An arginine on a strand of deoxyuridine 5'-triphosphate nucleotidohydrolase, the target, offers a binder both a positive charge and a long side chain to lean against. The heavy and light chains of an antibody Fv meet around it.

Target: MKLKVINKSKHPLPKYETDGSSGMDLRANLDEDLVLKPLDRVLVPTGLYFEFEKGYEAQVRARSGLALKKGLGLPNGIGTIDSDYRGELKVILINMSIDDVVIEDGDRIAQVVFMKIEIPDIVEVEEISDTERSDGGFGHTGL

Starting design: VH: QVQLVQSGAEVKKPGASVKVSCKAFGYTFTDAVIHWVRQAPGQGLEWVGWISPEWDFTNYAQKFQGRVTMTRDTSISTAYMELSRLRSDDTAVYYCARFDLFTGLMDIWGQGTMVTVSS VL: DIQMTQSPSSVSASVGDRVTIACRASESKYAILNWYQQRPGKAPQLLIYAATFLLSGVPSRFSGSGSGTDFTLTINSLQPEDFATYYCQQDYKTSYTFGGGTKLEIK

Predicted starting complex, target first:
């Protein structure tokens, strides 16, 4: 797929760091440092605008280094960006630590991953077929 | 079901204090922040503050600094808001609301507690 | 702190109409903007999160837009259950400010 990007940030376009990388780092595009007290939530702009084809989604995920070094996380876990969204990519961050944390301009605050999605044809039915299971009647514990 | 159940209506005189309770059901009480929001009759919503039950951290709106105290008892999954030196303009419905740190949503509200301050 | 200006304060409309409600904030560059619906005699309910994201179960006739300081709630093809008061609310470092509200009444 082709990703079109408008970059209104002060920072370079994101890139895949290695051939095996599944995602690209998103950088904070800030006019000033953001100091977060414990449990503070802020909306961090990236200055990036994406256009990509229908049948794909972009997923915004936490960076493990950010959690380890600063105690920052994404409150909703994984953010989904639909192919028809044209607004600025923004990342919600929360300070989950007991210390004040600073987000600086250009900090790598999240990663974005692109996924092909399946859009099924929905058919309403009155019955669905049985499946064979090792225990013969109802499911295993768990999934 | 996840729900918040508040204590009953209160009638107070000016200068008194009131303590409203908010009991949580159906989720782990320490996983969420409890907000308090009030609404005077015929008026809009006004944020009072929040408490984190796990850490006992609080954040109060400037208007209420020095008059409000938020506490909790984790053994009975209950948050409290106490407002002192009551005035007639403190007459309002006081709501508690759950803020889930993992979803980032203030999605569950208590039924409200009417506090009337009159001579 | 943050001040929220919400307009109009009330609007009369008919079932099937399109209604737009505006919200302006004094500080919103890094704040999270939400929309709430409050039916008479009920507690508020969250409708839209982070300006544009509808909560699960919210009808698609509701939409939110805007960024920076100017935000809009739009209701396409009003239904009888949509007659309520709507509040914008700003979350900045977990300090909250509500707008003054917009009462949506049946014409």
């Amino acid at each position: 797929m082709k990703l079109k990007v408008i970059n209104k940030s002060k920072h370079p376009l994101p890139k895949y760091e290695t051939d095996g990388s599944s995602g690209m780092d998103l950088r904070a595009n800030l006019d000033e440092d953001l100091v977060l007290k414990p449990l503070d939530r802020v909306l961090v702009p990236t200055g990036l605008y994406f256009e990509f084809e229908k049948g794909y989604e972009a997923q915004v995920r936490a960076r493990s280094g950010l959690a380890l070094k600063k105690g920052l996380g994404l409150p909703n876990g994984i953010g989904t960006i639909d192919s028809d969204y044209r607004g600025e990519l923004k990342v919600i961050l929360i300070n989950m630590s007991i210390d004040d944390v600073v987000i600086e301009d250009g900090d790598r605050i999240a990663q974005v991953v692109f996924m092909k999605i399946e859009i099924p044809d929905i058919v309403e039915v009155e019955e669905i077929s049985d499946t064979e299971r090792s225990d013969g009647g109802f499911g295993h514990t768990g999934l | 079901q996840v729900q918040l159940v508040q204590s009953g209506a209160e009638v107070k005189k000016p200068g008194a204090s009131v303590k409203v309770s908010c009991k949580a059901f159906g989720y782990t009480f320490t996983d969420a922040v409890i907000h308090w929001v009030r609404q005077a009759p015929g008026q809009g919503l006004e944020w009072v503050g929040w408490i984190s039950p796990e850490w006992d951290f609080t954040n109060y709106a400037q208007k209420f600094q020095g008059r409000v105290t938020m506490t909790r008892d984790t053994s009975i999954s209950t948050a409290y808001m106490e407002l002192s030196r009551l005035r007639s303009d403190d007459t309002a419905v006081y709501y508690c609301a759950r803020f889930d740190l993992f979803t980032g949503l203030m999605d569950i509200w208590g039924q409200g507690t009417m506090v009337t301050v009159s001579s | 702190d943050i001040q929220m200006t919400q307009s109009p304060s009330s609007v009369s409309a008919s079932v099937g109409d399109r209604v737009t409600i505006a919200c302006r904030a004094s500080e919103s560059k890094y704040a999270i903007l939400n929309w709430y619906q409050q039916r008479p005699g009920k507690a508020p309910q969250l409708l839209i999160y982070a300006a544009t994201f509808l909560l699960s179960g919210v009808p698609s006739r509701f939409s939110g837009s805007g960024s920076g300081t100017d935000f809009t709630l739009t209701i396409n093809s009003l239904q009888p259950e949509d007659f309520a008061t709507y509040y914008c609310q700003q979350d900045y470092k977990t300090s909250y400010t509500f707008g003054g509200g917009t009462k949506l009444e049946i014409k």

Structures and outcomes here are computed rather than measured, each effect reflecting how a predicted interface scores. Numbering runs sequentially along each chain, making the arginine target R41. Binder residues are marked heavy or light.

## Light 94

What does swapping T to S at light position 94, in CDR-L3, do?

Result: The candidate ranks higher and becomes the working design. Serine keeps threonine's hydrogen bonds to the backbone of target L39 and R41 and adds another to R41. Without the methyl group, the hydroxyl may orient more freely.

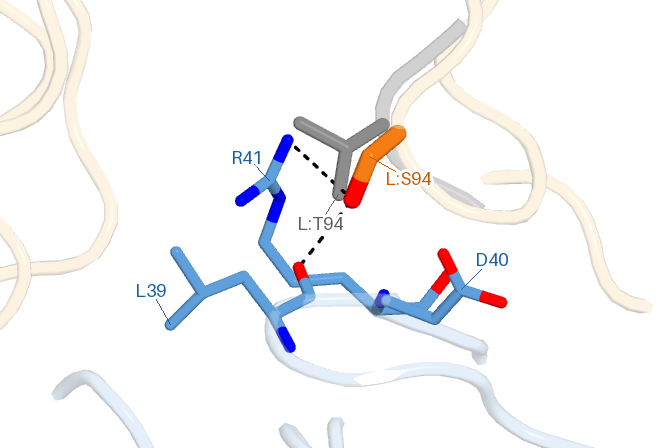
T to S at light 94 beside target L39, D40 and R41, with the old side chain gray, the new one orange and target residues blue. Only one of the repeated predictions is pictured each time, with dashes for its possible hydrogen bonds; the discussion ignores those that don't recur across predictions.

## Heavy 102

How does F to I at heavy position 102, in CDR-H3, fare?

Result: Computed binding is essentially unchanged, and phenylalanine stays. Either hydrophobic side chain only grazes target P75 and N76, so there seems little packing to lose.

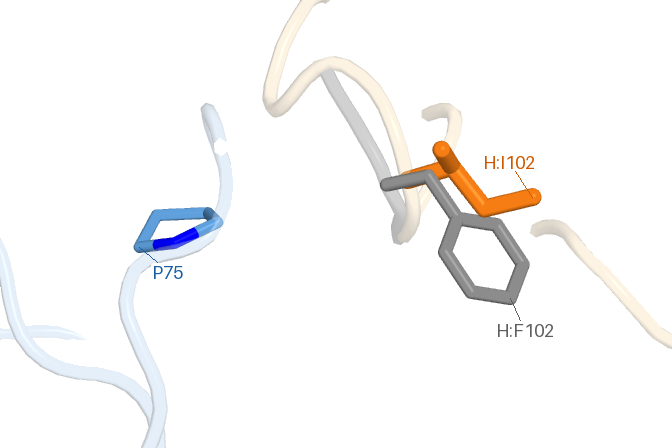
F to I at heavy 102 near target P75.

## Light 31 and 93

What follows from A to G at light position 31, in CDR-L1, together with K to L at light position 93, in CDR-L3?

Result: The pair is predicted to destabilize the complex and is dropped. Light 31 skims target L43 either way. Leucine keeps lysine's contact with target D40 and backbone bond with R41, and reaches L36, but loses V42 and the hydrogen bond to the V35 backbone. Light S94 trades a hydrogen bond from target R41 to D40. This candidate cannot separate the two swaps.

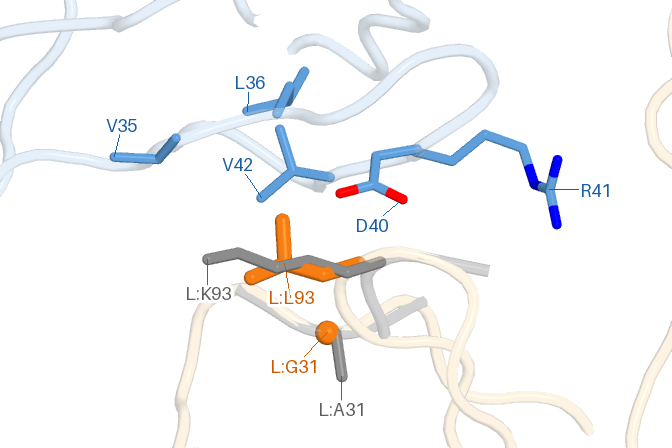
K to L at light 93 and A to G at light 31, with target V35, L36, D40, R41 and V42.

## Light 31

What about A to V at light position 31 alone?

Result: It ranks lower, so alanine stays. Both residues make only glancing contact with target L43, and the contacts do not explain the decline.

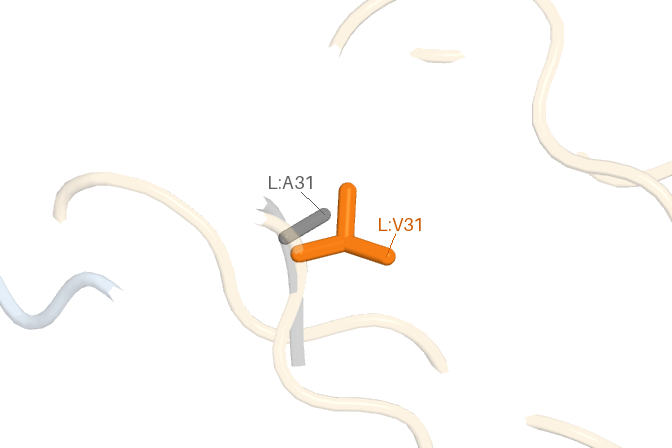
A to V at light 31, with no target residue near enough to draw.

## Light 91

How does the complex respond to D to Y at light position 91, in CDR-L3?

Result: Computed binding goes down sharply, and aspartate is retained. Its salt bridge with target R41 gives way to tyrosine packing, which probably cannot replace the charge pairing. Light S94 also loses hydrogen bonds to target L39 and R41 while gaining one to D40.

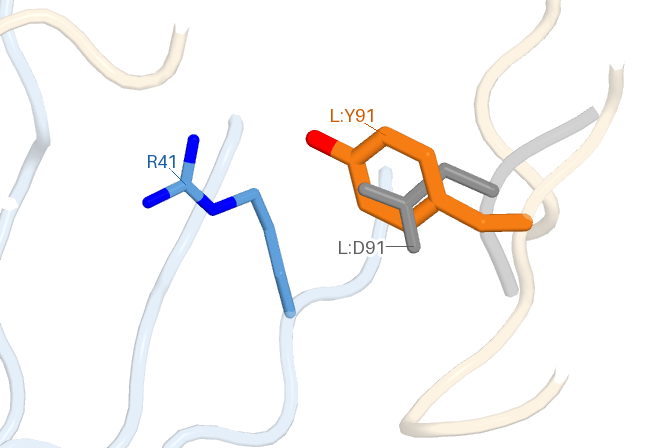
D to Y at light 91 beside target R41.

## Light 93

Where does K to I at light position 93 place the design?

Result: It is far inferior by the score and is discarded. Isoleucine still rests against target D40 but loses V42, the hydrogen bond to V35 and the backbone pairing with R41. Branching close to the backbone may disturb how this loop meets the strand.

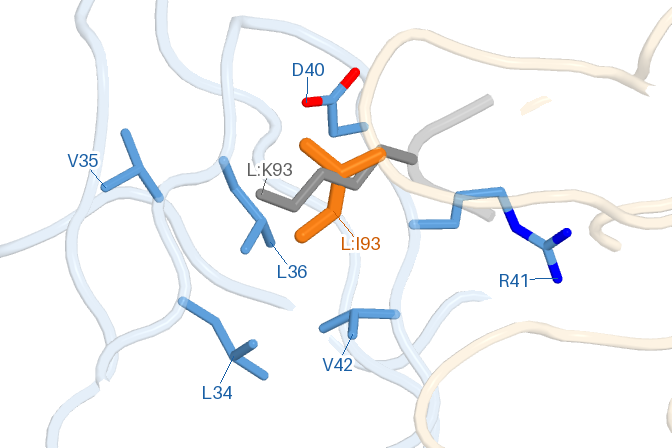
K to I at light 93 among target V35, D40, R41 and V42.

## Heavy 57 and 102

What happens with F to L at heavy position 57, in CDR-H2, plus F to E at heavy position 102?

Result: The pair is computed to be favorable, and both swaps enter the working design. Heavy 57 gives up packing against target P38 and I98, merely brushing P38, while glutamate grazes target P75. Heavy L101 gains contact with target M96. That gain may help, but neither swap is isolated.

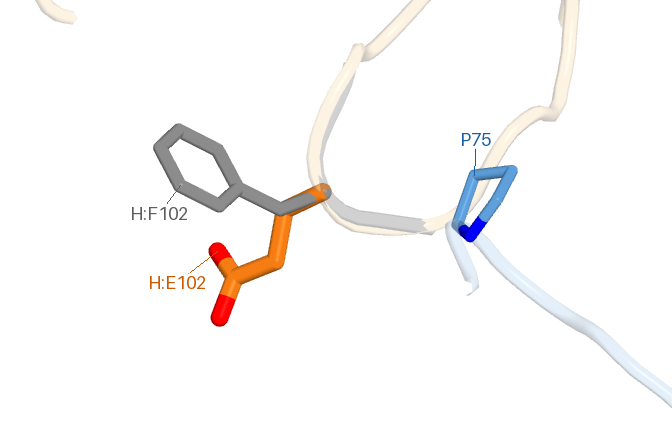
F to E at heavy 102 near target P75.

## Heavy 99 and 104

Within CDR-H3, what comes of F to S at heavy position 99 with G to L at heavy position 104?

Result: The candidate ranks lower and is set aside. Serine largely loses the ring's contact with target R41, while leucine reaches target R41, P75 and I94. Elsewhere, packing against target M96 and V42 diminishes. The added bulk apparently fails to offset the losses.

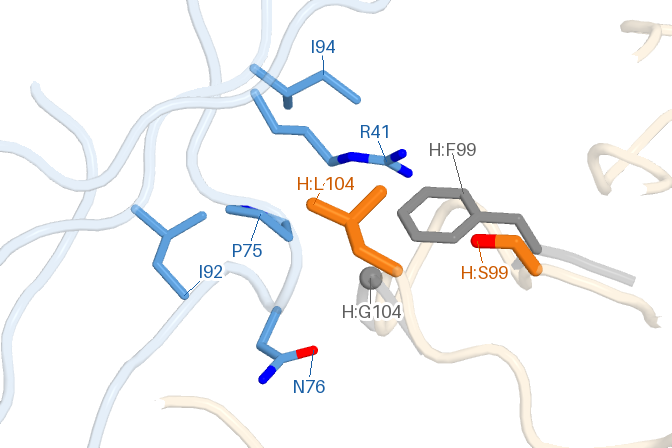
G to L at heavy 104 and F to S at heavy 99, with target R41, P75 and I94.

## Light 93 again

How does K to L at light position 93 do by itself?

Result: The swap is computed to be unfavorable, and lysine remains. Leucine preserves the contacts with target D40, R41 and V42. The hydrogen bond to the target V35 backbone disappears, a likely cost of losing lysine's amino group.

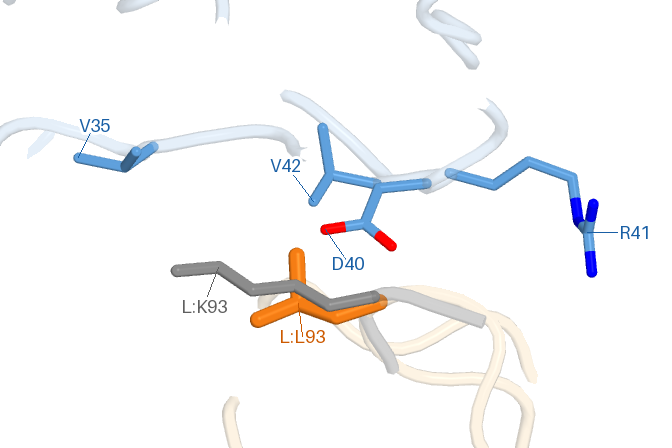
K to L at light 93 with target V35, D40, R41 and V42.

## Heavy 55 and 105

What if W to Q at heavy position 55, in CDR-H2, accompanies L to S at heavy position 105, in CDR-H3?

Result: The pair is predicted to destabilize the complex greatly, and neither swap is kept. Tryptophan's broad ring covers target L39, S97 and I98, whereas glutamine holds only L39. Heavy L101 also loses target M96. Heavy 105 has no consistent target contact either way, but might support its loop, so either swap could contribute.

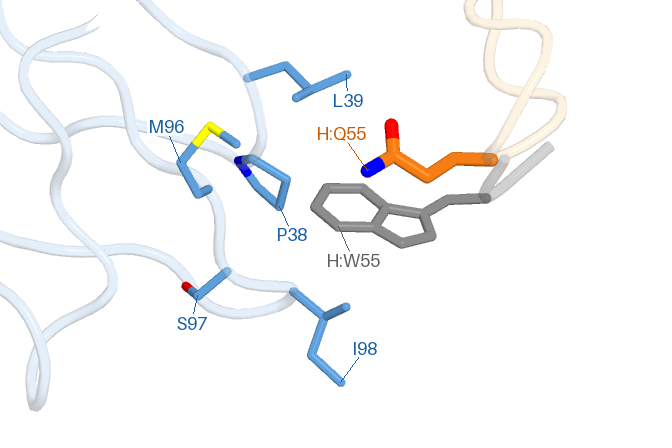
W to Q at heavy 55 with target L39, M96, S97 and I98.

## Heavy 104

What is the effect of G to M at heavy position 104?

Result: The ranking holds about level, so glycine stays. Where glycine hardly reaches the target, methionine lies against target R41, P75 and I94. The contacts do not explain why this extra packing brings no gain.

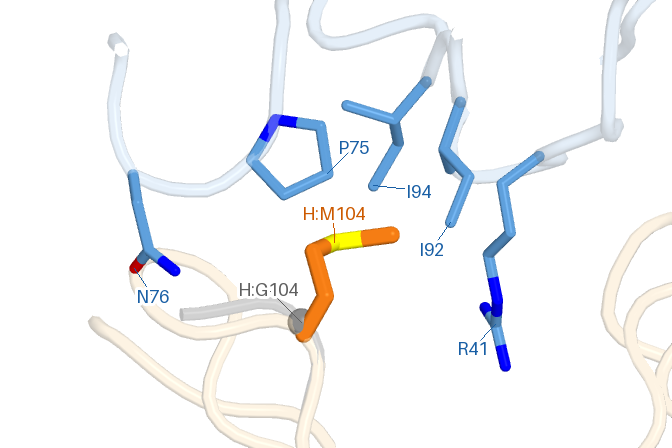
G to M at heavy 104 with target R41, P75 and I94.

## Light 96

How does Y to L at light position 96, in CDR-L3, compare?

Result: Computed binding goes up, and leucine joins the working design. Both residues only brush target R41, but other contacts shift. Heavy H35 gains a hydrogen bond to target R41, light D91 packs against that arginine, and heavy F99 reaches target I94, although light S94 loses bonds to target L39 and R41. The smaller side chain may let its neighbours settle around the arginine.

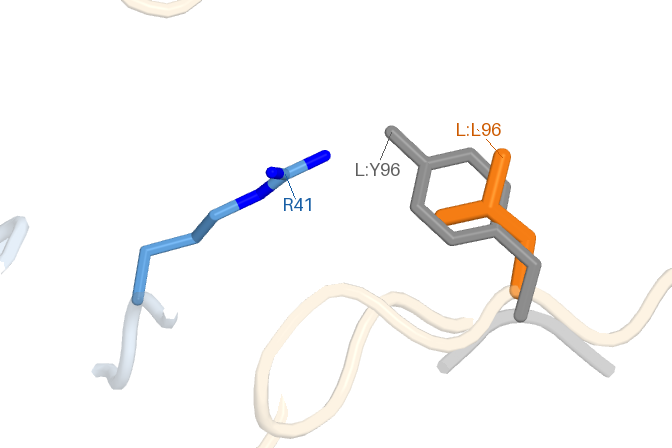
Y to L at light 96 near target R41.

## Light 91 again

What does D to F at light position 91 bring?

Result: The candidate is inferior by the score, and aspartate stays. Phenylalanine rests against target R41 but cannot form the salt bridge. New contacts elsewhere with target I78, Y85 and I94 apparently do not compensate.

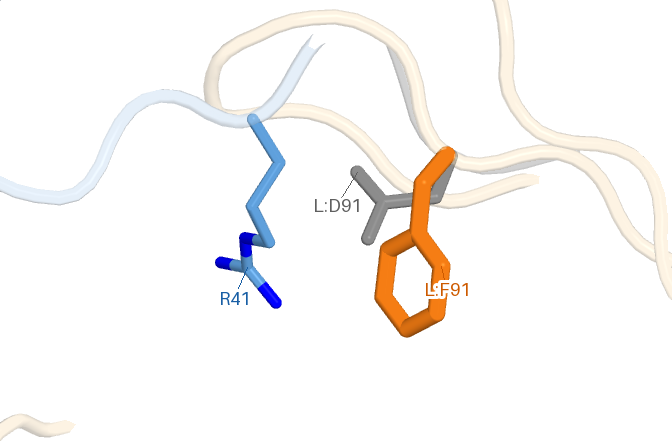
D to F at light 91 beside target R41.

## Heavy 102 and light 93

How do E to D at heavy position 102 and K to G at light position 93 fare together?

Result: They rank far lower and are dropped. Aspartate loses glutamate's backbone bond with target N76. Glycine keeps the backbone pairing with target R41 but gives up V35, D40 and V42, and heavy H35 loses its bond to the arginine. Earlier candidates suggest that losing lysine contributes, though its share is unknown.

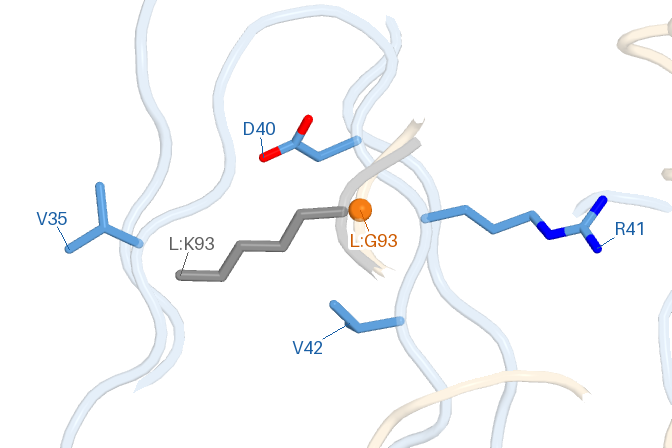
K to G at light 93 with target V35, D40, R41 and V42.

## What the predictions favor

The best design ranks far higher than the start and has a confidently predicted interface. It carries T to S at light 94, Y to L at light 96, F to L at heavy 57 and F to E at heavy 102.

Final design: VH: QVQLVQSGAEVKKPGASVKVSCKAFGYTFTDAVIHWVRQAPGQGLEWVGWISPEWDLTNYAQKFQGRVTMTRDTSISTAYMELSRLRSDDTAVYYCARFDLETGLMDIWGQGTMVTVSS VL: DIQMTQSPSSVSASVGDRVTIACRASESKYAILNWYQQRPGKAPQLLIYAATFLLSGVPSRFSGSGSGTDFTLTINSLQPEDFATYYCQQDYKSSLTFGGGTKLEIK

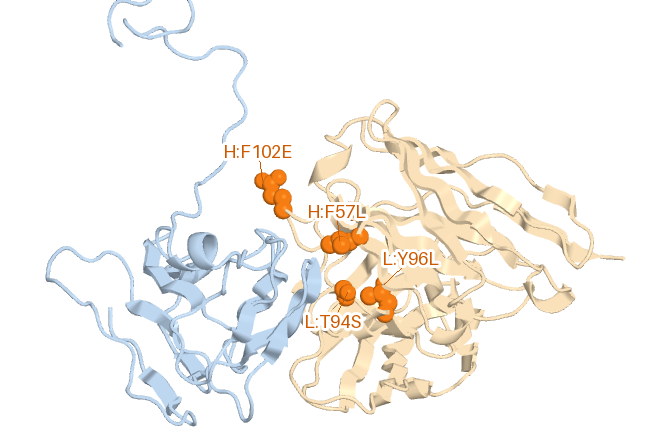
The final complex, target pale blue and binder pale orange, with side chains that differ from the start as orange spheres.

The predictions favor surrounding target R41 with an acid at light 91, a hydrogen-bonding histidine at heavy 35 and packing from heavy F99 and light I32. Nearby, they prefer lysine at light 93, which reaches the target V35 backbone, and the smaller serine and leucine at light 94 and 96. Aromatic rings extend the modelled interface, heavy W55 over target L39, M96, S97 and I98, and light Y30 over target L30, L34 and P45.

They disfavor aromatics at light 91, aliphatic replacements at light 93 and valine at light 31. Removing the rings at heavy 55 or 99 also looks risky, though each loss is tested only in a pair, and extra bulk at heavy 104 shows no computed benefit.